The target was immunity protein Imm1 from Blastococcus haudaquaticus.

Target sequence: MKASDSVRRSLDSYFARHDLDAAIEVLSAAEEDGNLELKISNRAAGSASVTVLVAPFEDDRYGIYIFIGEDQSPIEIEGPLNIGRAECRPALEDLADVMDSVLAGEVYEEFDEDGDFVACGIWDPERSDDESDGVRRRMFKAWT

Starting nanobody, numbered sequentially along its chain: EVQLVESGGGLVQAGGSLRLSCVASGITYRIPFMAWYRQPPGNERDWVATIIGDFKRYADSVKGRFTVSRDNAKNTLYLQMNSLEPEDTATYYCWDHDNNIWGQGTLVTVSS

All structures and outcomes here were computed, and none was tested experimentally.

With R30E/G53D/R57Y introduced in round one, the predicted verdict for binding was impairment. The binder's Arg30 had formed a salt bridge with target Glu58, and its Arg57 had rested against target Phe67. The variant could not be placed reliably. Charge repulsion from Glu58 was a plausible cause, but any of the mutations could have contributed.

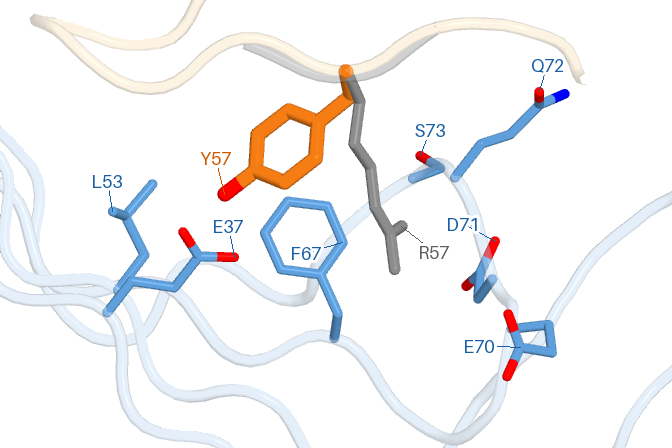
R57Y overlaid on the earlier pose, with the old side chain gray, the new one orange, and target residues including Glu37, Phe67 and Gln72 blue. Only one of the repeated predictions is pictured each time, with dashes for its possible hydrogen bonds; the discussion ignores those that don't recur across predictions.

In round two, Y29T/I52P was judged probably a worse binder than the start. The binder's Tyr29 had only grazed target Glu58, whereas its Ile52 had sat against target Leu53 and Tyr65. No dependable pose emerged, perhaps because proline distorted the binder's CDR2 loop.

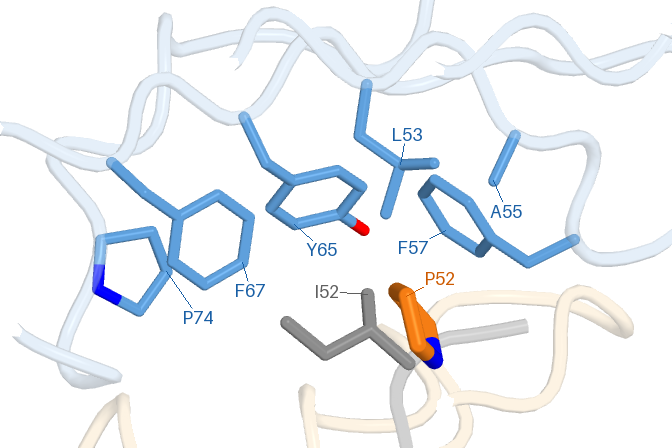
I52P beside target Leu53, Ala55 and Tyr65.

For binding to the target, round three's T28K/P32F/H97R was predicted to be harmful, so the start remained the current lead. Of these binder residues, only Pro32 had made substantial contact, with target Phe57 and Pro80. The variant's position was uncertain, leaving the cause unresolved.

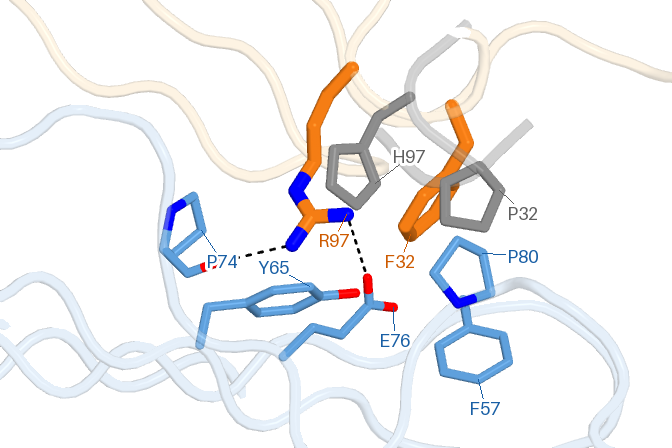
H97R and P32F with target Phe57, Glu76 and Pro80.

When D54L/H97F came in round four, the computed verdict was improvement, and the variant became the current lead. The binder's Asp54 and His97 had merely brushed the target. Now Leu54 lay against target Pro56, their backbones hydrogen-bonded, while Phe97 in CDR3 covered target Pro74 and Glu76. Both hydrophobic side chains seemed to engage underused surface, though their contributions could not be separated.

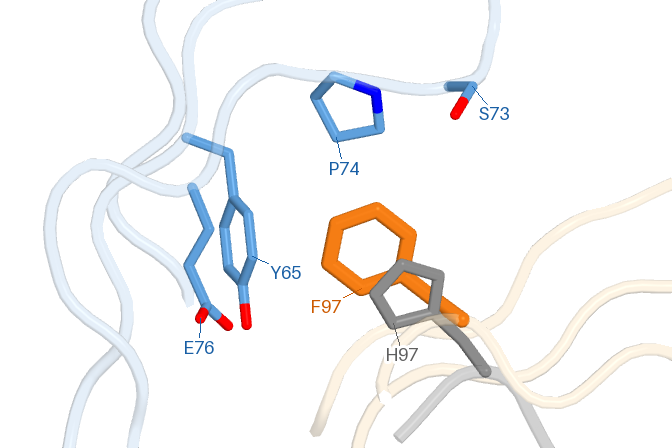
H97F near target Pro74 and Glu76.

Round five marked I52L/R57L as a far worse predicted binder. In the current lead, Ile52 had touched target Ala55, Phe57 and Tyr65, while the binder's Arg57 had made a salt bridge to target Glu37 and a hydrogen bond to target Gln72. Leucine could supply neither polar interaction, which may explain why no clear complex formed.

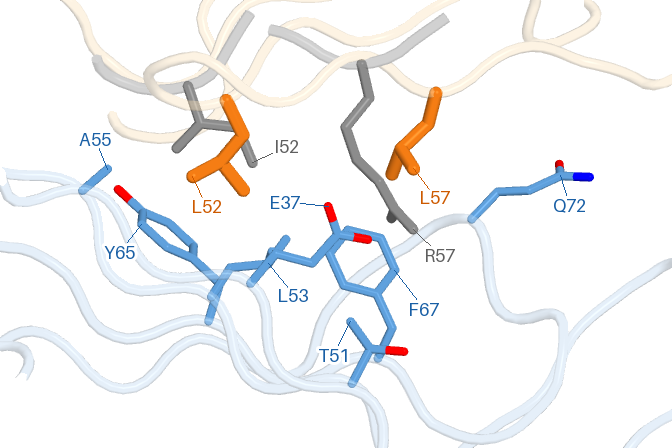
I52L and R57L among target Glu37, Tyr65 and Gln72.

For modelled binding, R57T/D98F in round six was very harmful. It removed the binder's Asp98 from beside the similarly charged target Glu76, but also gave up Arg57's bonds to target Glu37 and Gln72. That loss may have outweighed any relief, although there was no trustworthy pose to inspect.

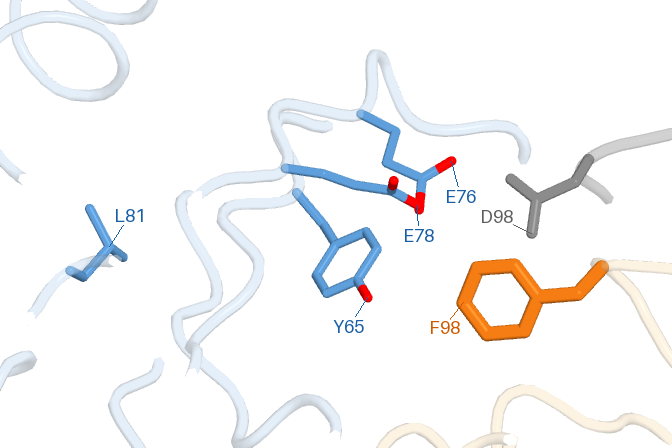
D98F beside target Tyr65 and Glu76.

With R30K/I52K/D98T in round seven, the predicted verdict was severe impairment, and the binder found no settled position. Its residue 30 stayed positive, but Lys52 put a charge where isoleucine had met target Ala55, Phe57 and Tyr65. The cost of burying that charge was a reasonable suspect.

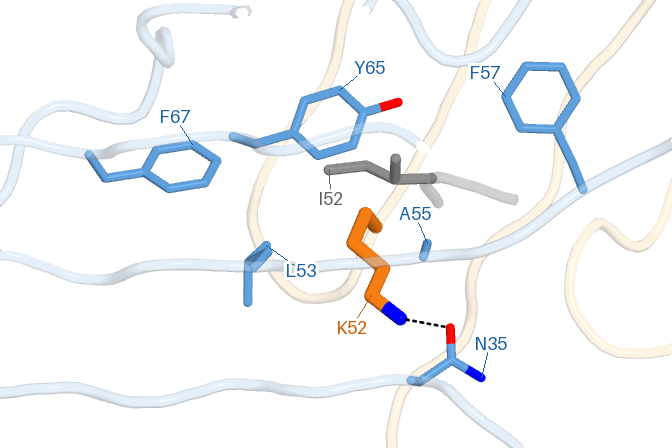
I52K with target Ala55, Phe57 and Tyr65.

Round eight rated I31Y/I52V/F55Y a far better predicted binder, and all three mutations were carried forward. The binder's Phe55 had leaned on target Glu37 and Leu53. Tyr55 kept the Leu53 contact, reached target Asn35, and hydrogen-bonded to target Ser28 and Glu37, suggesting that its hydroxyl suited this polar patch. The binder's smaller Val52 kept isoleucine's partners, its Leu54 gained contact with target Phe57, and its Tyr31 made no consistent contact. No mutation was tested alone.

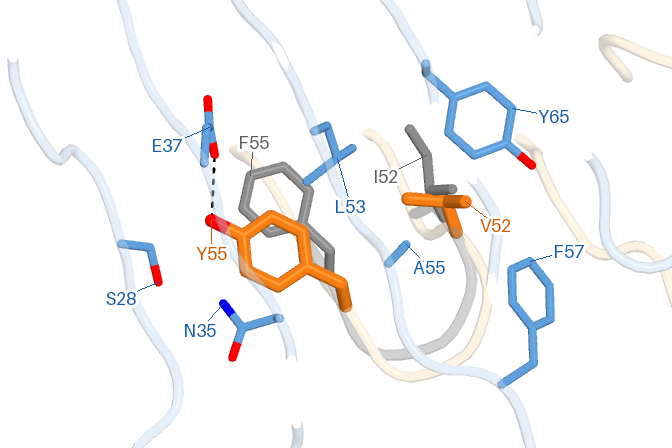
F55Y and I52V among target Ser28, Glu37, Leu53 and Tyr65.

For target binding, round nine's G53L/L54R/W95E was computed to be very harmful, and no reliable pose remained. The binder's Gly53 and Leu54 had lain by target Pro56 and Phe57, and its Trp95 against target Ser73. Crowding at the glycine, or charges replacing hydrophobic side chains, could have spoiled the fit.

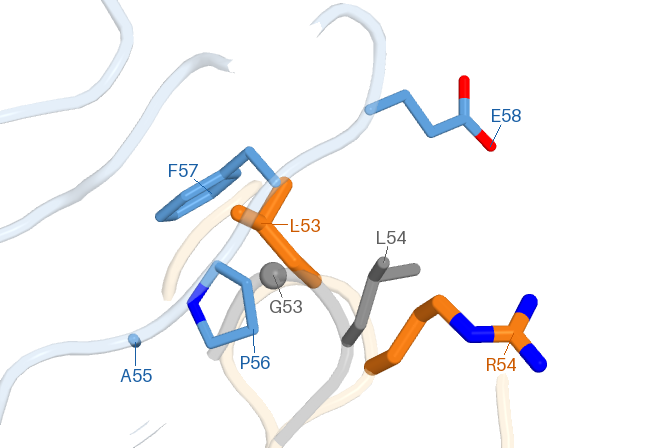
L54R and G53L overlaid on the earlier pose, near target Pro56 and Phe57.

Once R30W/L54F was introduced in round ten, the predicted verdict was impairment. Binder position 30 had no stable contact before or after. The binder's Phe54 kept the backbone hydrogen bond to target Pro56, but its packing shifted from target Pro56 and Phe57 to Phe57 and Glu58. Leucine may simply have fitted more closely.

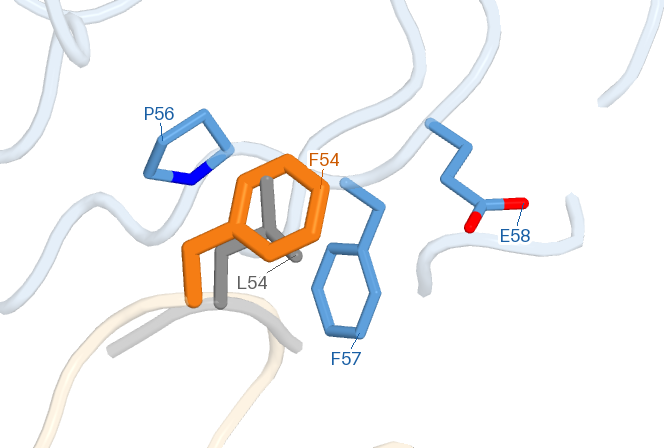
L54F beside target Pro56, Phe57 and Glu58.

In round eleven, Y55T/F97P was assessed as a far worse predicted binder. The binder's Thr55 lost the hydrogen bonds to target Ser28 and Glu37, presumably because its hydroxyl could not reach. Its Pro97 still met target Pro74 but no longer Glu76, and its Phe33 lost contact with target Tyr65.

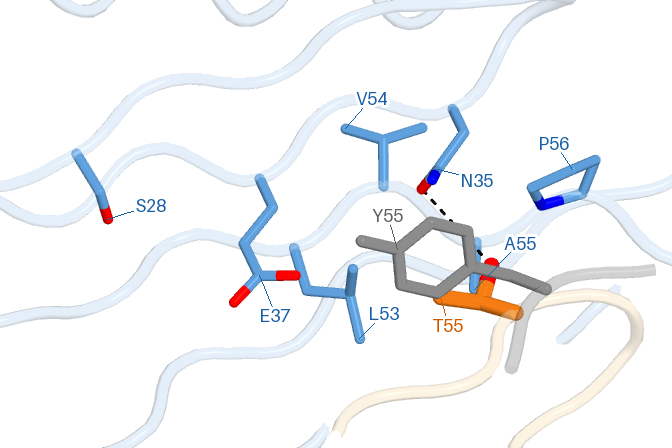
Y55T with target Ser28, Asn35, Glu37 and Leu53.

For predicted binding, P32E/D98Y in round twelve was beneficial, and this became the current lead. The binder's Glu32 kept proline's contact with target Phe57, gave up target Pro80, and formed a salt bridge with target Arg61. Its Tyr98 lay against target Glu76 and hydrogen-bonded to both Glu76 and target Tyr65, where aspartate had faced a like charge. Either mutation could have helped by better matching the local charges.

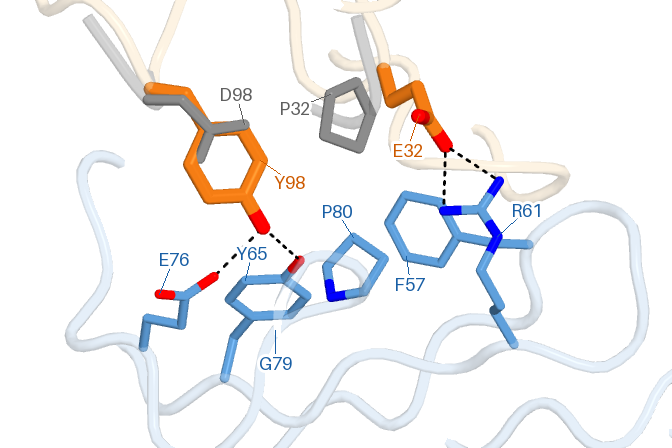
D98Y and P32E among target Phe57, Arg61, Tyr65 and Glu76.

With R30K/R57L in round thirteen, the computed verdict was severe impairment. The binder's Lys30 lost the salt bridge to target Glu58 while staying near the positive target Arg61. Its Leu57 hardly reached target Glu37, Phe67 and Gln72, all of which arginine had engaged. The binder's Glu44 also lost contacts with target Asp116 and Phe117, suggesting wider loosening.

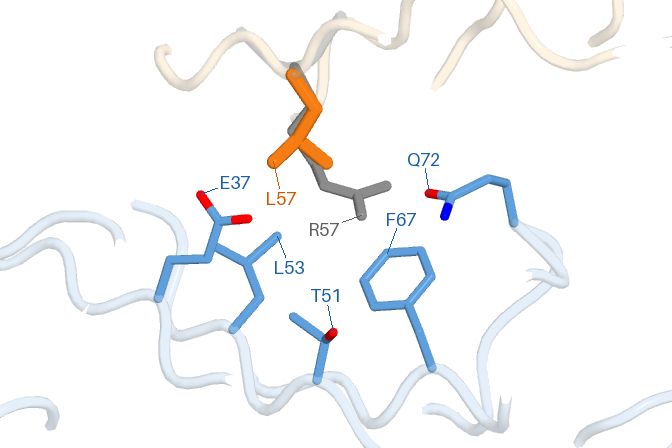
R57L near target Glu37, Phe67 and Gln72.

Round fourteen labelled G53D/R57N a far worse predicted binder, with no credible placement. The binder's Asn57 was neutral and probably too short to replace arginine at target Glu37, while its Asp53 added bulk and charge where glycine had skirted target Pro56 and Phe57.

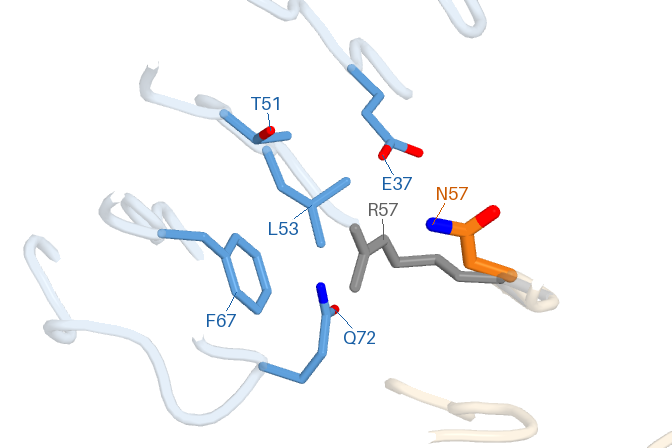
R57N overlaid on the earlier pose, with target Glu37, Phe67 and Gln72.

For binding to Imm1, round fifteen's R30Q/G53V/F97Y was predicted to be very harmful. The binder lost the charge that had paired with target Glu58, gained a branched side chain at 53, and added a hydroxyl to the ring that had covered target Pro74 and Glu76. Without a dependable pose, the contacts could not show which mattered.

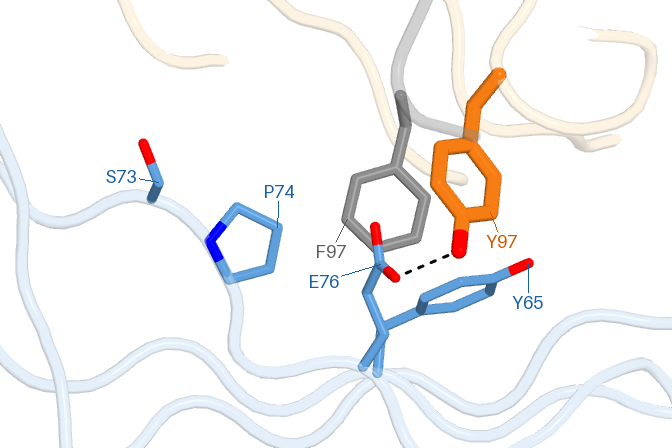
F97Y beside target Tyr65, Pro74 and Glu76.

The best design overall came from round twelve. It carried I31Y/P32E/I52V/D54L/F55Y/H97F/D98Y and was predicted to bind far better than the start.

Final sequence: EVQLVESGGGLVQAGGSLRLSCVASGITYRYEFMAWYRQPPGNERDWVATIVGLYKRYADSVKGRFTVSRDNAKNTLYLQMNSLEPEDTATYYCWDFYNNIWGQGTLVTVSS

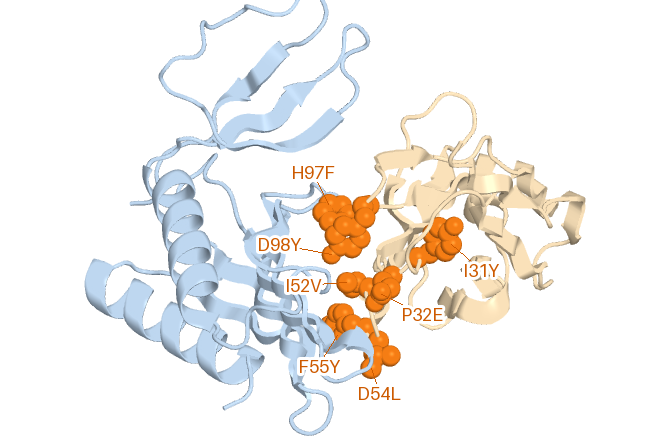
The final complex, with the target pale blue, the binder pale orange, and side chains that differ from the start as orange spheres.

The predictions favored a binder that covered the target's hydrophobic surface and paired with the polar groups around it. For packing, that meant a compact aliphatic residue at binder position 52 against target Ala55, Phe57 and Tyr65, leucine at 54 against target Pro56, and phenylalanine at 97 over target Pro74, alongside the binder's original Phe33, Trp47 and Trp95. For hydrogen bonds, it meant tyrosine at 55 for target Ser28 and Glu37, and tyrosine at 98 for target Tyr65 and Glu76. For charge pairing, it meant the binder's Arg57 opposite target Glu37, Glu32 opposite target Arg61 and, less consistently, Arg30 opposite target Glu58.

The predictions disfavored binders that replaced Arg57 or Gly53, put proline or a charge at 52, shrank the aromatic residues at 55 and 97, or kept an acid beside target Glu76. Because every round combined mutations, each of these single-position preferences remained an inference.